# Mutating a minibinder against a UBC core domain

The target is a UBC core domain-containing protein from leotiomyceta.

Target sequence: MAKVPRNFRLLEELEKGEKGLGAEACSYGLDEGDDLLMTNWNGTILGPPHSVHENRIYSLKIRCGENYPDVPPEVTFISKVNLPCVDQRNGKVDLSKIPSLSQWKRDFTMETILIEIRRFMAAPAHKKLPQPAEGTNF

Starting binder sequence: RVITAEEIRAILKGDGPLVFTDSDGDKVFLYADGTVIFTDDDDDEDSAEIRRLARRYLKRVKRALAQ

Co-folded model of the target and the binder:
């Protein structure tokens, strides 16, 4: 069974994101269209309903290094958010603190990550955490 | 390792190939004319999908470099 090289897997993810075939509450795309190696991405998450995050739009940076997708990308919130998996000093996401992502698999995608972070926001333990002012950034 | 745009441009001027390595260490060679060669050619559905992706990647690279 042939495994898809990094650049082709990222192209596949880019095309899926452009068509909007992923989750409607999450989106992602390249930071710069001329990034030939597709390293730097932007993501957005619409805060889930019935939570303190409701109707807030969160911006994230996603960096897919040379060993992606065999290793996870680096994920960093730009928009301030108070979550246990997010470093409050700089917005960096610790994926090991999100149970569904803590055992990384190469078939996980940027879409998977955004959807699971959104689910983490909605979890009973997190959905009522006090939040920074809307529109503030790390 | 991360290949730079300058490296990609230089390789394509020489008519390729761009070389990609999968997680198993097998290589995919992509030439400027759209030719794709595998070191481990199983000729299955995954190989057909990789060929399509490689050619679309080449088109995107050429478009970006033409700007």
């Amino acid at each position: 069974m042939a495994k898809v090289p990094r650049n082709f897997r990222l192209l596949e993810e880019l095309e899926k994101g452009e068509k909007g075939l992923g989750a409607e509450a999450c989106s992602y795309g390249l930071d710069e269209g001329d990034d030939l190696l597709m390293t730097n991405w932007n993501g957005t998450i619409l805060g889930p309903p019935h939570s303190v995050h409701e109707n807030r739009i969160y911006s994230l940076k996603i960096r897919c290094g040379e060993n992606y997708p065999d290793v996870p990308p680096e994920v960093t919130f730009i928009s301030k958010v108070n979550l246990p998996c997010v470093d409050q000093r700089n917005g960096k996401v610790d994926l090991s603190k999100i149970p569904s992502l803590s055992q990384w698999k190469r078939d996980f995608t940027m879409e998977t990550i955004l959807i699971e972070i959104r689910r983490f926001m909605a979890a009973p333990a997190h959905k009522k955490l006090p939040q920074p002012a809307e529109g503030t950034n790390f | 390792r991360v290949i730079t745009a300058e490296e990609i441009r230089a390789i394509l001027k020489g008519d390729g190939p761009l070389v990609f390595t999968d997680s198993d260490g097998d290589k995919v060679f992509l030439y400027a004319d759209g030719t794709v060669i595998f070191t481990d050619d199983d000729d299955d559905e995954d190989s057909a999908e990789i060929r399509r992706l490689a050619r679309r990647y080449l088109k995107r690279v050429k478009r970006a470099l033409a700007q």

All structures and binding effects here are computed predictions, not experimental measurements.

## Trial 1: Position 50

With isoleucine 50 to glutamine, the binder's predicted hold on the target is weaker. Ile50, in the binder's second helix, rests against target Val4 and Phe8, whereas glutamine keeps only Val4. A polar amide probably suits this hydrophobic patch poorly. The starting design remains the parent sequence, the best so far and the basis for the next trial.

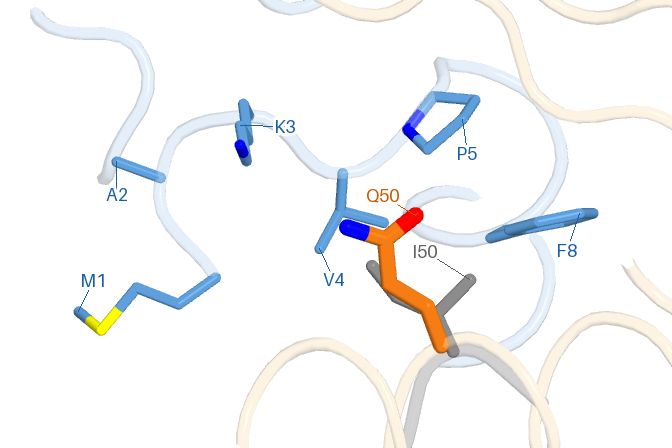
Isoleucine 50 to glutamine near target Val4 and Phe8, with the old side chain gray, the new one orange and target residues blue. These views use one predicted model apiece and draw its polar contacts as dashes; the description keeps to bonds found in a majority of the models.

## Trial 2: Position 20

Mutating phenylalanine 20 to asparagine gives an interface predicted to be far worse than that of the parent sequence. From the binder's first strand, the ring contacts target Pro5, Asn7 and Phe8. The variant cannot be placed reliably on the target, plausibly because small, polar asparagine cannot replace that broad nonpolar surface. Phe20 stays.

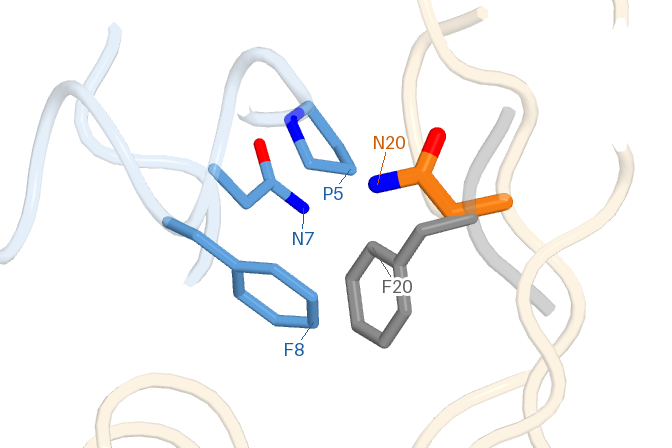
Phenylalanine 20 to asparagine, with target Pro5, Asn7 and Phe8.

## Trial 3: Positions 3 and 20

If the binder takes on isoleucine 3 to glutamine and phenylalanine 20 to valine, its engagement is expected to be impaired. Binder Ile3, in a loop, lies against target Leu37, while Phe20 covers target Pro5, Asn7 and Phe8. Both mutations remove nonpolar surface, but the variant's pose is uncertain and their effects cannot be separated. Neither is kept.

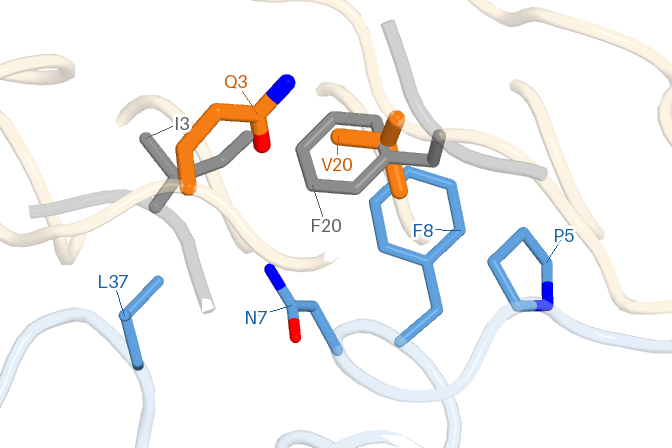
Isoleucine 3 to glutamine and phenylalanine 20 to valine, with target Pro5, Asn7, Phe8 and Leu37.

## Trial 4: Position 1

For arginine 1 to histidine, the computed verdict is an improved binder. Either side chain, in the binder's opening loop, only grazes target Glu66, so the contacts do not explain the gain. His1 enters the parent sequence.

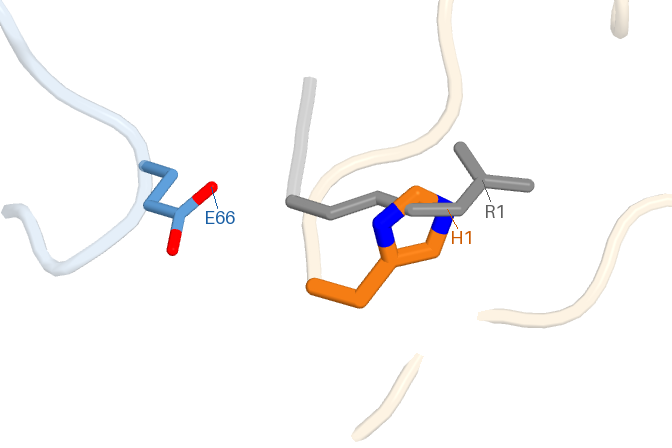
Arginine 1 to histidine, with target Glu66.

## Trial 5: Position 1

In this binder, histidine 1 to phenylalanine sharply reduces predicted binding. Histidine brushes target Glu66, while phenylalanine finds no lasting partner. The position may prefer a polar residue, though losing so faint a contact hardly explains so large a drop. His1 stays.

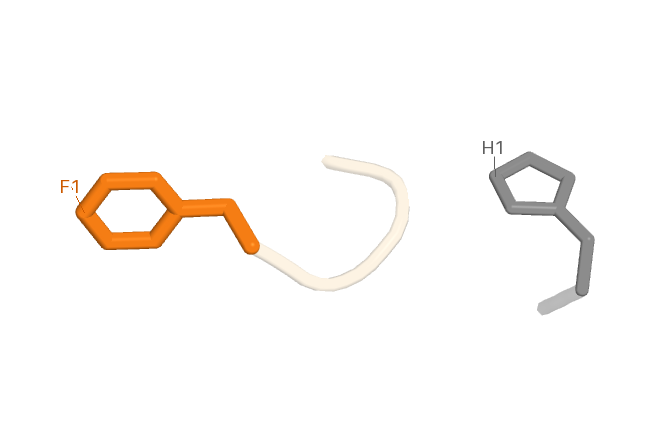
Histidine 1 to phenylalanine, with the old binder laid onto the new pose and no target residue near enough to draw.

## Trial 6: Position 57

Carrying tyrosine 57 to histidine, the binder is predicted to bind far less well than the parent sequence. Tyr57, in the binder's second helix, nestles against target Asn7, Phe8 and Met38, and hydrogen-bonds to Asn7 and the Leu36 backbone. The variant has no dependable pose; histidine is probably too short to provide both the packing and the bonds. Tyr57 is retained.

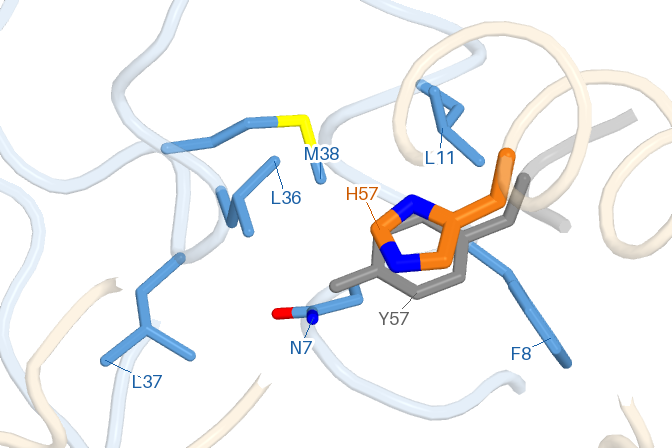
Tyrosine 57 to histidine, with target Asn7, Phe8, Leu36 and Met38.

## Trial 7: Position 60

With arginine 60 to phenylalanine, the binder's modelled hold is about the same. From the second helix, arginine touches target Leu14, while the ring also reaches target Leu11, Leu30, Leu36 and Met38. This hydrophobic setting looks suitable for phenylalanine, yet the extra contacts bring no clear benefit. The parent sequence keeps Arg60.

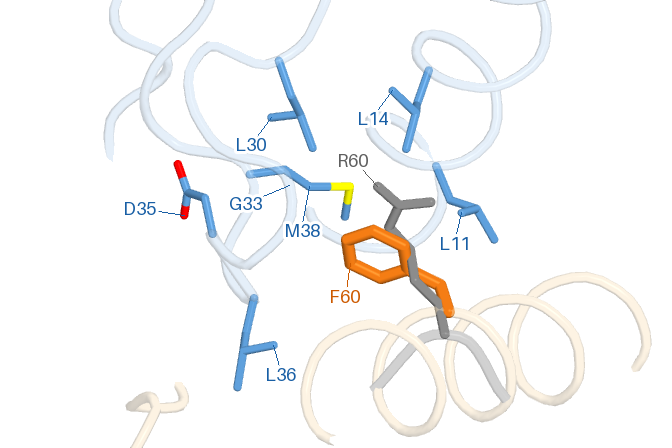
Arginine 60 to phenylalanine, with target Leu11, Leu14, Leu30, Leu36 and Met38.

## Trial 8: Position 28

Mutating valine 28 to leucine gives a much poorer predicted interface. Val28, in the binder's second strand, skims target Pro5 and Phe8; leucine presses against target Met1 and Phe8. Binder Asp22 and Ile50 also pick up Met1, but Asp22 loses target Lys3 and Pro5, and binder Ser23 loses target Arg106. One added carbon seems enough to disturb the neighboring fit. Val28 stays.

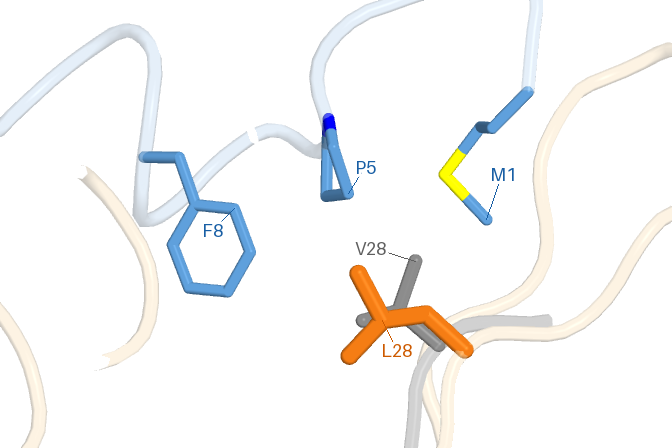
Valine 28 to leucine, with target Met1, Pro5 and Phe8.

## Trial 9: Position 23

If the binder takes on serine 23 to tryptophan, its engagement is expected to suffer. This loop residue trades target Arg106 for target Lys3, which binder Asp22 no longer touches. The bulky indole may not fit where serine sits beside Arg106. The mutation is dropped.

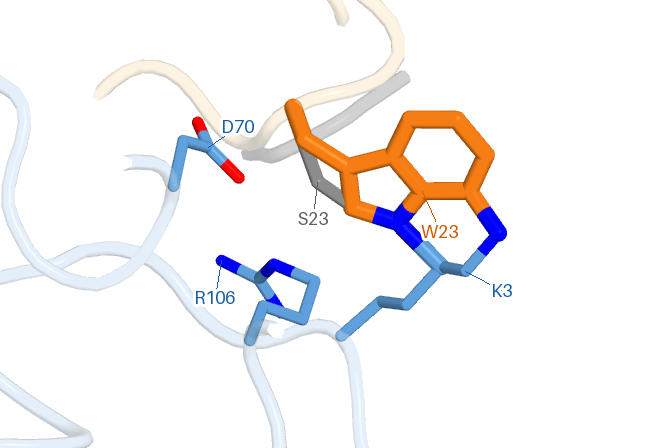
Serine 23 to tryptophan, with target Lys3, Asp70 and Arg106.

## Trial 10: Positions 2 and 56

For valine 2 to tryptophan with arginine 56 to tyrosine, the computed verdict is a severely impaired binder. Binder Val2, in a loop, touches target Glu66, and Arg56, in the binder's second helix, forms a salt bridge with target Glu15. Neutral tyrosine cannot supply that charge pairing, but no trustworthy pose emerges, and either mutation could be responsible. Both are discarded.

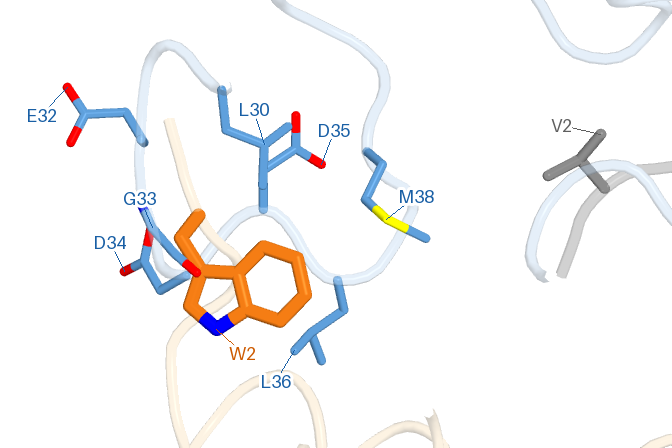
Valine 2 to tryptophan, with the variant laid onto the earlier pose and target Leu30, Asp34, Leu36 and Met38 shown.

## Trial 11: Position 23

In this binder, serine 23 to proline leaves predicted binding essentially unaltered. Proline keeps target Arg106 and adds target Lys3 and Val4. Binder Asp22 loses Lys3, as it does with tryptophan here, which suggests that staying compact and beside Arg106 matters more than that contact. Ser23 remains.

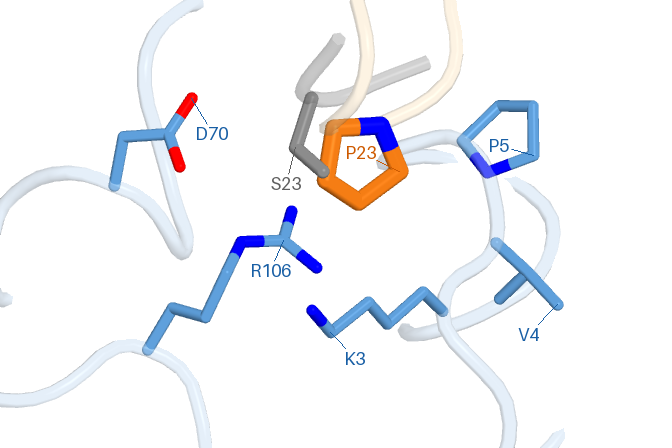
Serine 23 to proline, with target Lys3, Val4 and Arg106.

## Trial 12: Position 64

Carrying alanine 64 to isoleucine, the binder is predicted to bind better than the parent sequence. Late in the second helix, alanine scarcely reaches target Leu36. Isoleucine settles against target Asp34 and Leu36, and binder Arg60 gains a hydrogen bond to the target's Gly33 backbone. The larger hydrophobic side chain probably fills space that alanine leaves empty. Ile64 is carried forward.

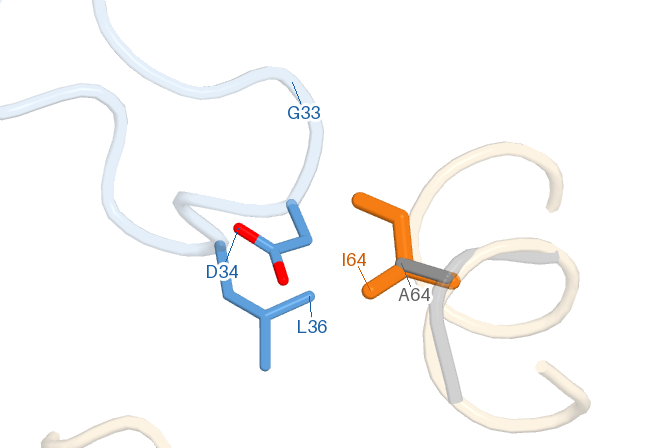
Alanine 64 to isoleucine, with target Gly33, Asp34 and Leu36.

## Trial 13: Positions 23 and 54

With serine 23 to glutamate and alanine 54 to tryptophan, the binder's predicted hold is much weaker. Binder residue 23 swaps target Arg106 for Lys3. Residue 54, in the binder's second helix, still meets target Phe8, but binder Phe20 loses target Asn7 and Phe8, and binder Asp22 loses Lys3.

Meanwhile, binder Val2 gains target Arg6, and binder Ile3 gains target Pro5 and a backbone hydrogen bond to Asn7. Tryptophan may crowd Phe20 away from Phe8, although neither mutation is tested alone. Neither is kept.

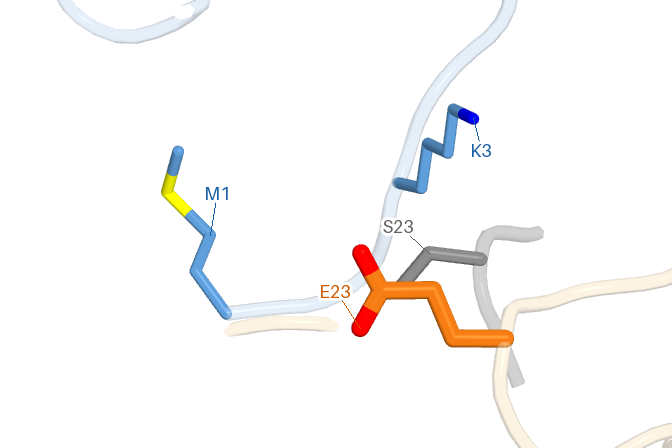
Serine 23 to glutamate near target Met1 and Lys3, with the old binder laid onto the new pose.

## Trial 14: Positions 21 and 22

Mutating threonine 21 to isoleucine and aspartate 22 to tryptophan gives a worse predicted interface. In the binder's first strand, residue 21 only brushes target Pro5 either way. Trp22 keeps aspartate's contacts with target Lys3 and Pro5, adds Val4 and Phe8, and hydrogen-bonds to the Lys3 backbone. Binder Leu53, Arg56 and Arg60 gain contacts with target Leu11, Glu15 and the Asp35 backbone, respectively.

However, binder Phe20 loses target Asn7, and binder Tyr57 loses its hydrogen bond to the target's Leu36 backbone. These losses may outweigh the additions. The parent sequence stands.

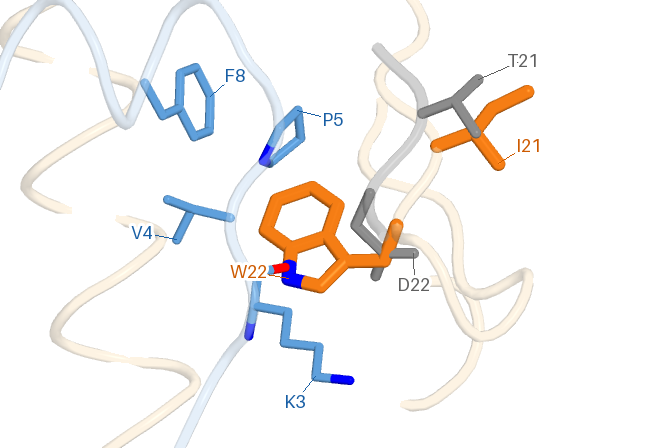
Threonine 21 to isoleucine and aspartate 22 to tryptophan, with target Lys3, Val4, Pro5 and Phe8.

## Trial 15: Positions 8 and 20

If the binder takes on isoleucine 8 to leucine and phenylalanine 20 to arginine, its engagement is expected to be greatly impaired. Ile8, in the binder's first helix, touches target Leu36, and Phe20 covers target Pro5, Asn7 and Phe8; neither replacement holds a stable contact.

The binder shifts, its Tyr31, Asp33 and Ile37 now meeting target Phe8, Asn7 and Pro5, respectively, while its Val2 and Asp22 lose their partners. A charge at position 20 is a plausible cause, though Leu8 may contribute. Both mutations are dropped.

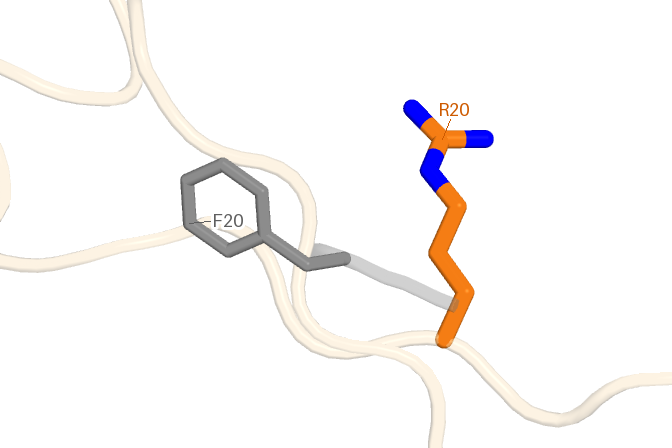
Phenylalanine 20 to arginine, with the old binder laid onto the new pose and no target residue close enough to show.

## Trial 16: Positions 46 and 50

For aspartate 46 to tyrosine with isoleucine 50 to leucine, the computed verdict is an improved binder. In the binder's second helix, Asp46 has no consistent partner, whereas tyrosine reaches target Met1 and Lys3. Leu50, unlike the earlier glutamine, preserves contact with both target Val4 and Phe8.

Binder Ser23 now touches Lys3, their backbones sharing a hydrogen bond, and binder Val28 settles onto target Pro5, although binder Asp22 loses Lys3. The ring plausibly extends the interface along the target's N-terminus, but neither mutation can be credited alone. Both are kept.

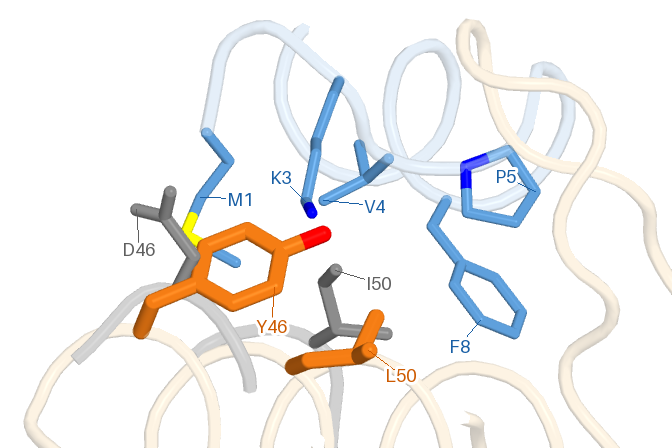
Aspartate 46 to tyrosine and isoleucine 50 to leucine, with target Met1, Lys3, Val4 and Phe8.

## The final design

The best design overall carries arginine 1 to histidine, aspartate 46 to tyrosine, isoleucine 50 to leucine and alanine 64 to isoleucine. Its interface is modelled with confidence and predicted to be far better than the starting one.

Final binder sequence: HVITAEEIRAILKGDGPLVFTDSDGDKVFLYADGTVIFTDDDDDEYSAELRRLARRYLKRVKRILAQ

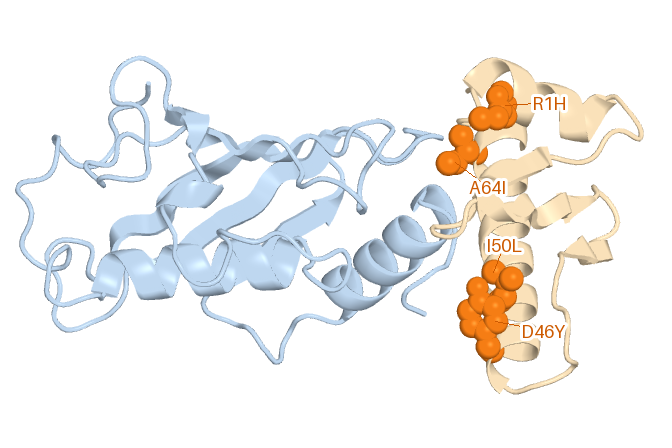
The final complex, with the target pale blue, the binder pale orange and side chains that differ from the start as orange spheres.

## What this target wants

The predictions favor two aromatic anchors on the binder: Phe20 over target Pro5, Asn7 and Phe8, and Tyr57, which combines packing with hydrogen bonds to target Asn7 and the Leu36 backbone. Around them, they favor aliphatic residues at binder position 50, against target Val4 and Phe8, and at 64, against target Asp34 and Leu36.

At the binder's edges, they favor His1, for unclear reasons, a compact residue at 23, and Tyr46 together with Leu50. Salt bridges from binder Asp24 to target Lys3 and from binder Arg56 to target Glu15 persist, though neither is tested in isolation.

The predictions disfavor polar replacements at binder positions 20 and 50, histidine at 57, phenylalanine at 1, and added bulk at 28 or, less certainly, at 22 and 54. New contacts appear to help most when they extend the interface and leave the anchors undisturbed.